# Reading a minibinder interface on a DUF1905 protein

The binder covers a patch of a DUF1905 domain-containing protein where strands, their neighboring loops and a short piece of helix meet. This surface mixes nonpolar side chains with positively charged lysines and arginines.

Target sequence: MTAAPQTGQPIDVTFTSVIEKDGAFPTYLELPGSAQLLGTRRAVKVAGTLDGHPFAATLMPSGTGPHWLPLKKALCATIGKHEAGTAVAVHLQQRFS

Starting minibinder, 93 residues: NLRRQAERAVRRVRRRYGPPIVALVVQDEDGNFILNVYFDEDDDDEDDGDDAAFGFFAITVRPDDPPAANRRRIRRFLRVARRMYRRYLRRRQ

Computed backbone of the complex, before any changes:
């Protein structure tokens, strides 16, 4: 049996970012260089890993800067990180639009 | 002016629904305004088909477009935000 094909476009983009608090979102990451790497400043739906843990999210547009990745409460709990300044390894593996 | 309309809509969403709804407006390099609303809880049971996948919705209003078109986009933004909040309330009840 073969697995059903994924609907997203495969990508291989990596960031190391630090958790930010009380800015654009209560808890989030900035993804440096993401606009150039993804070819857009518009919102991008992605899936991949945070510190090796699977996730899916919408990368939020900042307008003229890098995308923001909001960190939901359950995702912070999964990676065991929530405090400002804590580093998170981000690996984007699929892009859906 | 369009900036004030966009900012007022975002403030209205923040006052009425947040948290767990997060709303913000940013300006892009072309001078357009992107109104964003995001649901800060992970319990998303259904895709509603209005670009709300992953608990997110964004709409762009453009100074170069007719005012009526931009007002319609702002009304849609407000409607989507309310729907996200109602879904959240149903989940908790």
């Amino acid at each position: 049996m073969t697995a059903a094909p994924q609907t997203g476009q495969p990508i291989d983009v990596t960031f190391t970012s630090v958790i930010e608090k009380d800015g654009a979102f209560p808890t989030y990451l900035e993804l440096p260089g993401s606009a150039q790497l993804l070819g857009t400043r518009r919102a991008v739906k992605v899936a991949g890993t945070l510190d090796g843990h699977p996730f899916a999210a919408t990368l939020m547009p900042s307008g003229t800067g890098p995308h923001w990745l909001p960190l939901k409460k359950a995702l912070c709990a999964t990676i065991g990180k929530h405090e400002a300044g804590t580093a998170v390894a981000v690996h984007l593996q699929q892009r859906f639009s | 002016n369009l900036r004030r309309q966009a900012e007022r809509a975002v403030r209205r969403v923040r006052r009425r629904y947040g948290p767990p709804i997060v709303a913000l407006v940013v300006q892009d390099e072309d001078g357009n305004f992107i109104l964003n609303v995001y649901f800060d809880e992970d319990d998303d049971d259904e895709d509603d088909g209005d670009d709300a996948a992953f608990g997110f919705f964004a709409i762009t209003v453009r100074p170069d477009d007719p005012p009526a078109a931009n007002r319609r986009r702002i009304r849609r933004f407000l409607r989507v935000a309310r729907r996200m909040y109602r879904r959240y309330l149903r989940r908790r009840q």

All structures and binding effects here come from computation rather than measurement. Each round mutates the parent sequence, meaning the best-ranked design so far, and is judged against it. Residues belong to the binder unless assigned to the target.

## Round 1: Val26Arg/Phe54Leu

Val26, on the first strand, rests against target Ser62, Gly63 and Trp68. Phe54, on the second helix, meets target Lys45, Ala56 and Ala57. All told, the variant is predicted to bind more weakly. No reliable pose emerges. Arginine may be too long and polar for the valine site, but either mutation could be responsible.

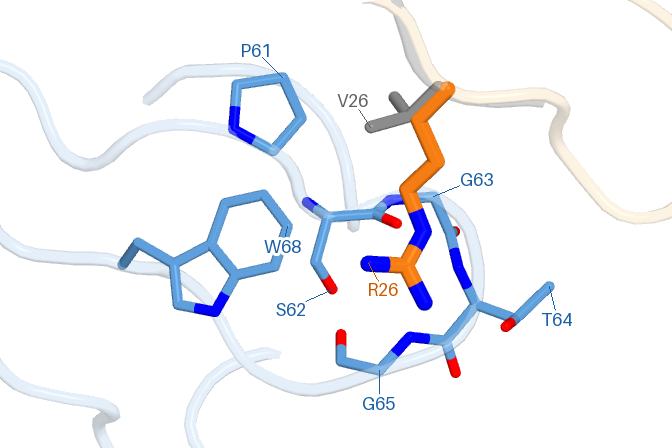
Val26Arg laid onto the parent pose near target Ser62, Gly63 and Trp68, with the old side chain gray, the new one orange and target residues blue. Throughout, dashed lines are the polar contacts of just the one model drawn; the text counts only contacts that most of the models share.

## Round 2: Val26Thr/Asn36Lys

Val26, beside target Trp68, trades a methyl for a hydroxyl, while second-strand Asn36, touching target Met60 and Pro61, becomes charged. Introducing the pair lowers predicted affinity. The placement is uncertain, though added polarity plausibly suits these nonpolar neighbors poorly.

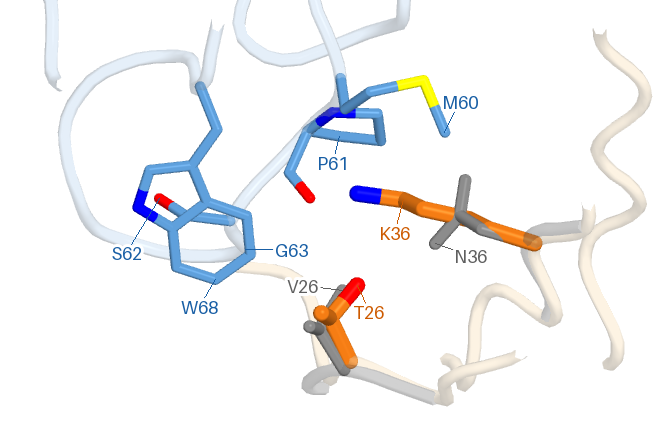
Val26Thr/Asn36Lys laid onto the parent pose near target Met60, Pro61 and Trp68.

## Round 3: Gln27His/Tyr38Ala

Gln27 grazes target Gly63 and Thr64, whereas second-strand Tyr38 lies against target Phe25, Met60, Pro70 and Lys72. The computed binding outcome is a loss. Without a dependable pose, removal of the ring's broad packing is only the likeliest explanation.

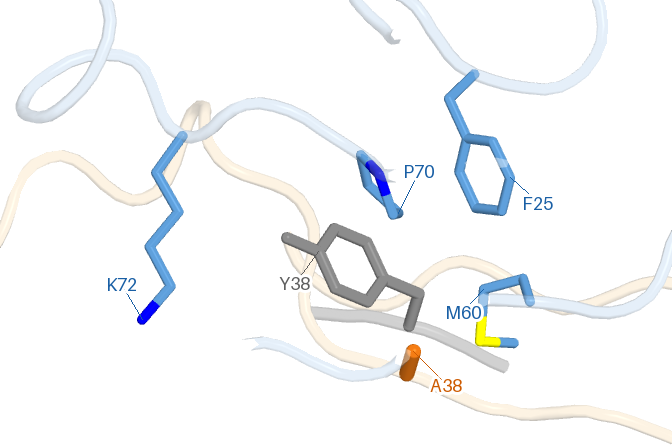
Tyr38Ala among target Phe25, Met60, Pro70 and Lys72.

## Round 4: Leu24Asn/Asn36Leu

First-strand Leu24 contacts target Ala24 and Phe25, and Asn36 contacts target Met60 and Pro61. Predicted affinity increases greatly, and this variant becomes the parent sequence.

Asn24 hydrogen-bonds to the backbone of target Ala24, while Leu36 settles against target Phe25. The exchange appears to give a polar group a partner while keeping the target's ring covered, although neither mutation can take sole credit.

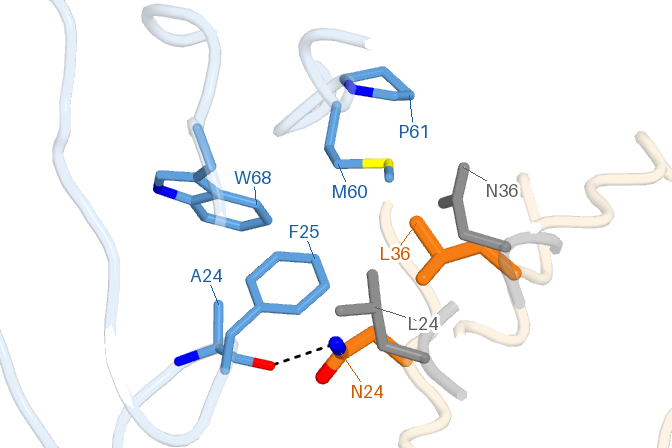
Leu24Asn/Asn36Leu with target Ala24, Phe25, Met60 and Pro61.

## Round 5: Asp42Arg/Phe56Val

Both sites lie in loops. Asp42 hydrogen-bonds to the backbone of target Ala74, and Phe56 covers target Ala43, Thr58 and Met60. The modelled complex is likely far looser, and its geometry is unresolved. Valine probably covers less surface, and arginine may repel nearby target lysines.

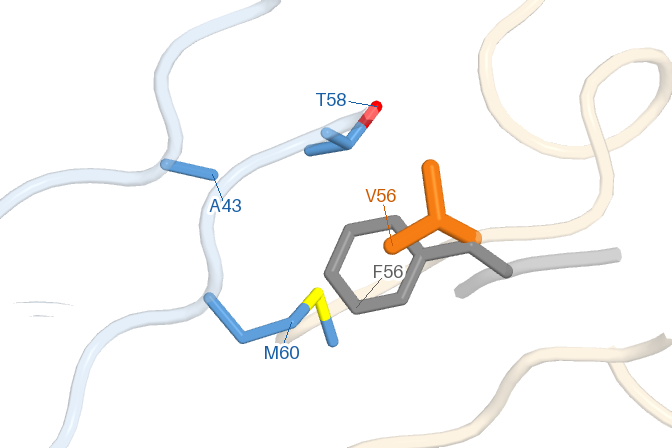
Phe56Val beside target Ala43, Thr58 and Met60.

## Round 6: Tyr38Met/Asp40Trp

Tyr38 sits among target Phe25, Met60, Pro70 and Lys72, while loop residue Asp40 touches target Pro26. I read the prediction as a loss for binding.

Met38 keeps tyrosine's partners and Trp40 spreads from target Phe25 to Lys72. However, Leu36 leaves target Phe25, and Glu41 loses its backbone hydrogen bond to target Lys72. The added bulk may displace more useful interactions.

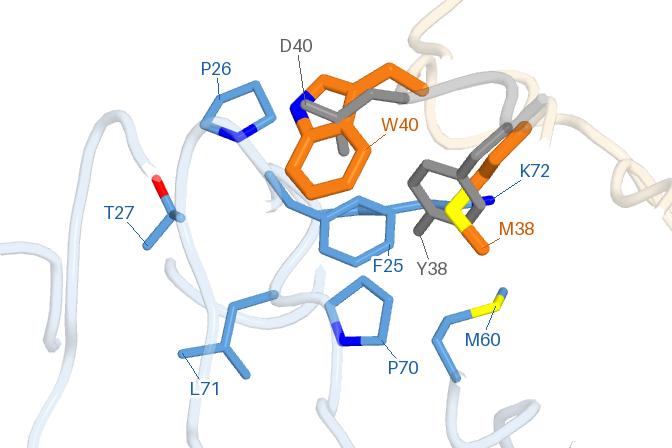
Tyr38Met/Asp40Trp with target Phe25, Pro26, Met60, Pro70 and Lys72.

## Round 7: Val22Phe/Asp28Asn

On the first strand, Val22 meets target Phe25 and Pro26, and Asp28 skims target Gly63 and Thr64. Overall, the variant is predicted to bind much more weakly.

Phe22 retains only target Pro26, and Asn28 leans on target Gly63. The binder shifts, losing hydrogen bonds from Glu41 and Asp42, perhaps because the ring overfills the valine site.

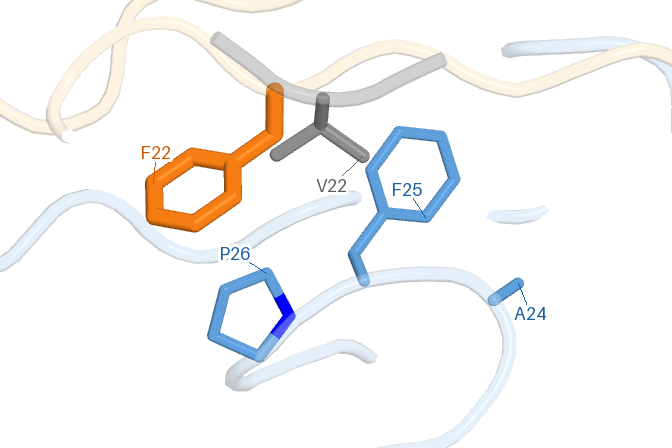
Val22Phe beside target Ala24, Phe25 and Pro26.

## Round 8: Asn24Ala/Ala69Arg

Asn24 bonds to the backbone of target Ala24, while Ala69, in the third helix, has no lasting target contact. These mutations sharply lower computed affinity, leaving no trustworthy pose. Alanine's side chain cannot hydrogen-bond, a plausible cause, though Arg69 may also contribute.

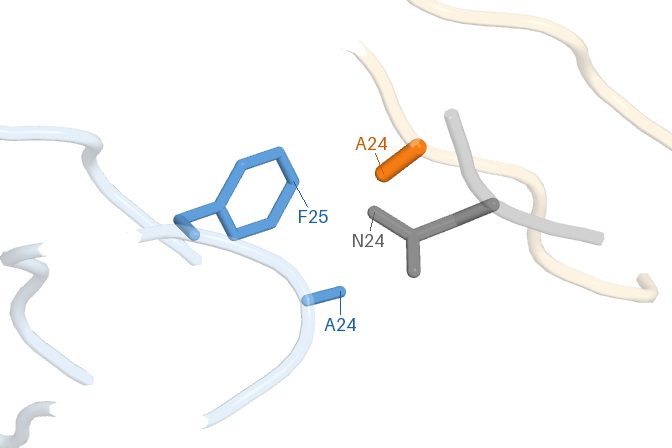
Asn24Ala beside target Ala24 and Phe25.

## Round 9: Ile34Lys/Leu36Trp

Along the second strand, Ile34 touches target Pro61 and Leu36 touches target Phe25. The predicted outcome is a large loss. The new contacts are uncertain, but a charge and a bulky ring could each disturb this nonpolar packing.

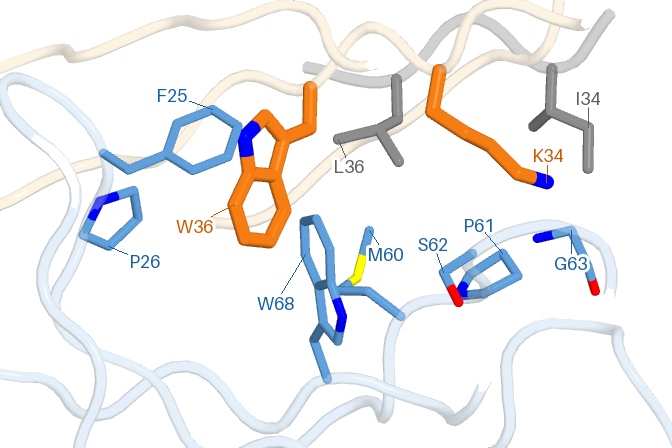
Ile34Lys/Leu36Trp near target Phe25, Met60, Pro61 and Trp68.

## Round 10: Val26Ser/Leu36Ile

Val26 adjoins target Ser62, Gly63 and Trp68, and Leu36 adjoins target Phe25. Modelled affinity decreases steeply, with no well-defined pose. Serine offers less nonpolar surface, and isoleucine branches closer to the backbone than leucine, so either might spoil the fit.

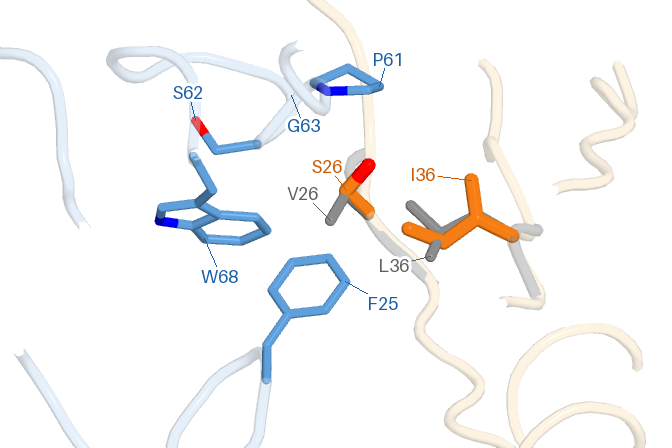
Val26Ser/Leu36Ile laid onto the parent pose near target Phe25, Ser62 and Trp68.

## Round 11: Phe39Asp/Gly55Ser

Second-strand Phe39 hydrogen-bonds through its backbone to target Lys72, while loop residue Gly55 makes no consistent contact. The complex is predicted to be tighter, and both mutations join the parent sequence.

In a shifted pose, Ser55 hydrogen-bonds to target Lys72, which Asp39 only brushes. Val26 moves from target Ser62 to target Met60 and Pro61, and Asn24 replaces Val22 against target Phe25. The benefit may come from the new bond, the repacking or both.

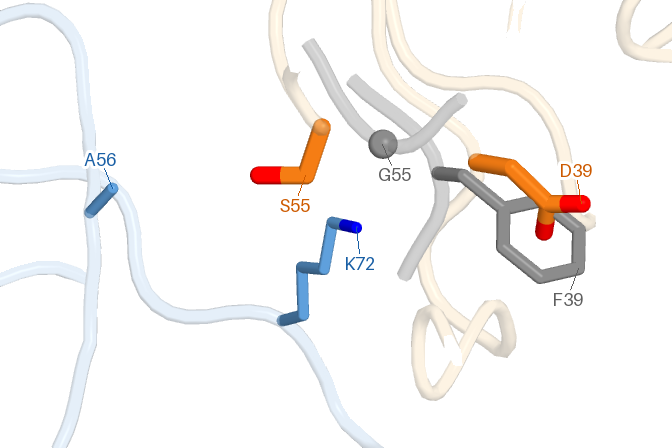
Phe39Asp/Gly55Ser near target Ala56 and Lys72, with the old binder laid onto the new pose.

## Round 12: Leu36Met/Asp40Trp

Leu36 now contacts target Phe25, Thr58 and Met60, and Asp40 makes backbone-to-backbone hydrogen bonds with target Lys73 and Ala74. As I see it, the pair is a predicted loss.

Met36 adds target Pro70, and Trp40 reaches target Thr27, Leu71 and Cys76, but keeps only the backbone-to-backbone bond with target Lys73. Wider contact apparently fails to repay the lost hydrogen bonding.

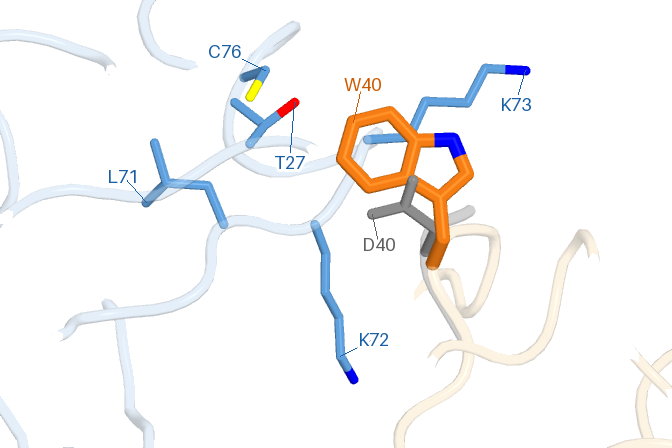
Asp40Trp with target Thr27, Leu71, Lys72, Lys73 and Cys76.

## Round 13: Phe54Ala/Ala58Asp

Phe54 lies against target Lys45 and Ala56, while third-strand Ala58 just reaches target Thr58. All told, the variant is predicted to bind more strongly, and it becomes the parent sequence.

Ala54 makes only faint contact. Asp58 forms a salt bridge with target Lys45 and a hydrogen bond with target Thr58, while Glu29 loses its bridge to target Arg41. Either shedding the ring or adding these polar contacts could explain the gain.

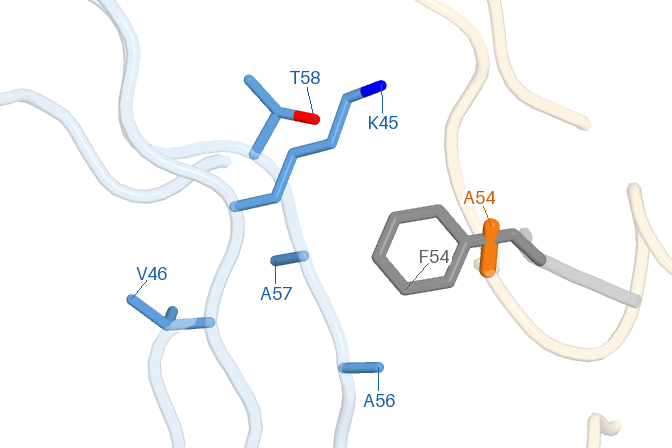
Phe54Ala near target Lys45, Ala56, Ala57 and Thr58.

## Round 14: Ile34Val/Asp58Gln

Ile34 contacts target Ala43, Met60 and Pro61, and Asp58 engages target Lys45 and Thr58. Introducing the pair keeps predicted affinity about level, so the parent sequence stays.

Val34 retains target Met60 and Pro61, while Gln58 rests on target Ala43 and Thr58 without the salt bridge. That bridge may be worth little, or new packing by Leu36 and Tyr38 may compensate.

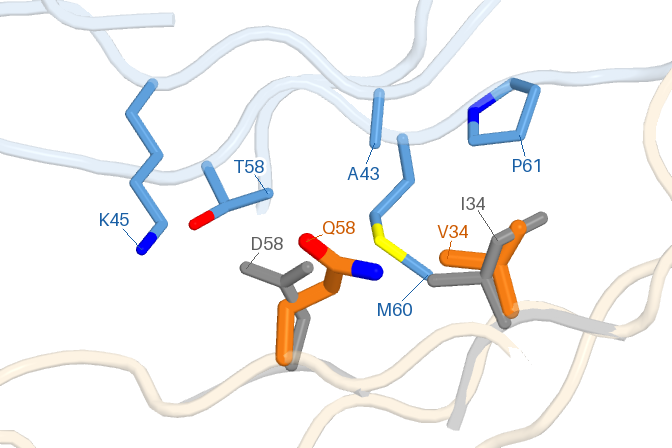
Ile34Val/Asp58Gln with target Ala43, Lys45, Thr58, Met60 and Pro61.

## Round 15: Asp40Ser/Ala54Leu

Asp40 bonds to the backbone of target Lys73 and Ala74, and Ala54 grazes target Ala56 and Ala57. The computed outcome is a loss. Ser40 keeps only the backbone-to-backbone bond with target Lys73, and Leu54 finds no stable partner, suggesting a weakened loop attachment with nothing to offset it.

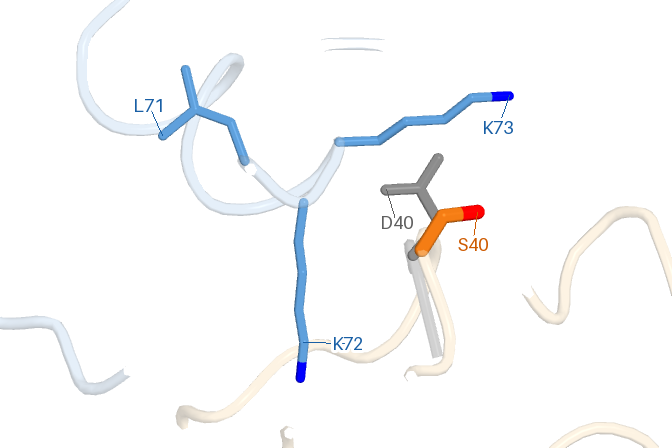
Asp40Ser beside target Leu71, Lys72 and Lys73.

## Round 16: Gln5Ala/Asp58Ala

Gln5, in the first helix, has no regular target contact, whereas Asp58 bonds to target Lys45 and Thr58. Predicted affinity is roughly maintained, and the parent sequence is kept.

Ala58 merely brushes target Ala43, and the binder shifts, bringing Val26 against target Ser62 and Trp68. Aspartate again seems dispensable, which points toward Phe54Ala in round 13 without strictly isolating it.

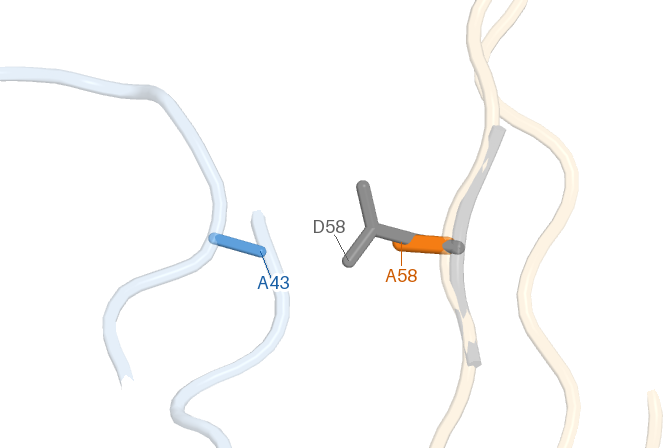
Asp58Ala near target Ala43, with the old binder laid onto the new pose.

## Round 17: Asp42Leu/Asp58Asn

Asp42 and Asp58 form salt bridges with target Lys72 and Lys45, respectively. The modelled complex is likely looser than the parent's.

Both bridges disappear. Leu42 hydrogen-bonds to target Lys72 through its backbone, Asn58 touches target Met60, and Asp40 loses its bond to target Ala74. Since position 58 tolerates other neutral residues, losing Asp42 is the likelier cause.

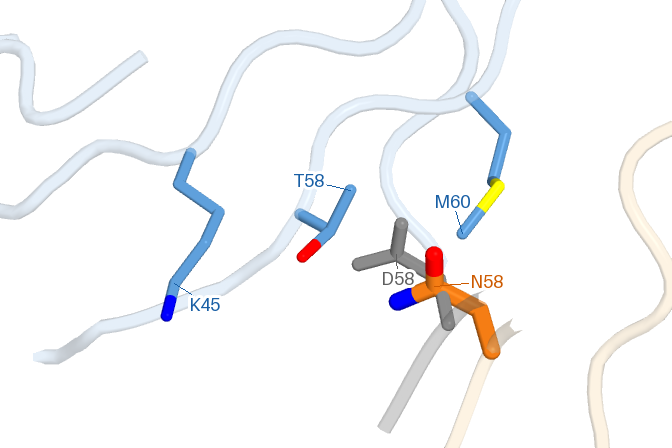
Asp58Asn near target Lys45, Thr58 and Met60.

## What this target wants from a binder

The best design comes from round 13, carries Leu24Asn/Asn36Leu/Phe39Asp/Phe54Ala/Gly55Ser/Ala58Asp, and is predicted to bind far more strongly than the start.

Final sequence: NLRRQAERAVRRVRRRYGPPIVANVVQDEDGNFILLVYDDEDDDDEDDGDDAAASFFDITVRPDDPPAANRRRIRRFLRVARRMYRRYLRRRQ

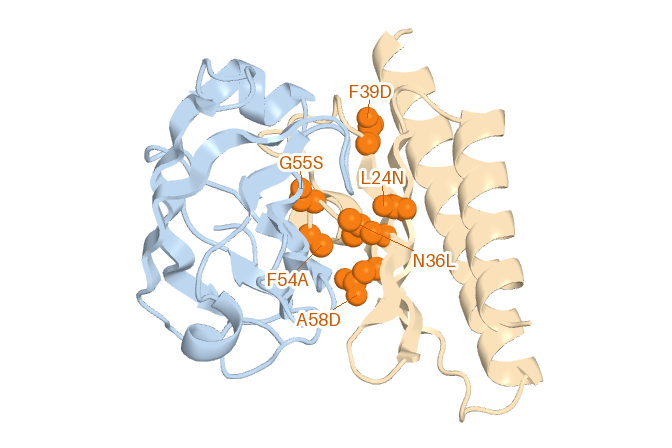
The final complex, with the target pale blue, the binder pale orange and side chains that differ from the start as orange spheres.

The predictions favor a nonpolar center of moderately sized side chains, with Val22, Val26, Ile34 and Leu36 covering target Phe25, Pro26, Met60 and Pro61. Valine also appears acceptable at 34. Alongside, aromatic Tyr38 and Phe56 meet target Pro70 and Lys72.

Around that center, they favor polar groups with partners: Asn24 at the backbone of target Ala24, Asp40 at target Lys73 and Ala74, and Asp42 and Ser55 at target Lys72. Position 54 seems best kept small, while 58 is permissive.

Because the mutations come in pairs, these individual preferences remain inferences. Within that limit, the predictions argue against large rings at 22, 36 or 40, polar replacements at 26, smaller residues at 38 or 56, and positive charge in the center or beside the target's lysines.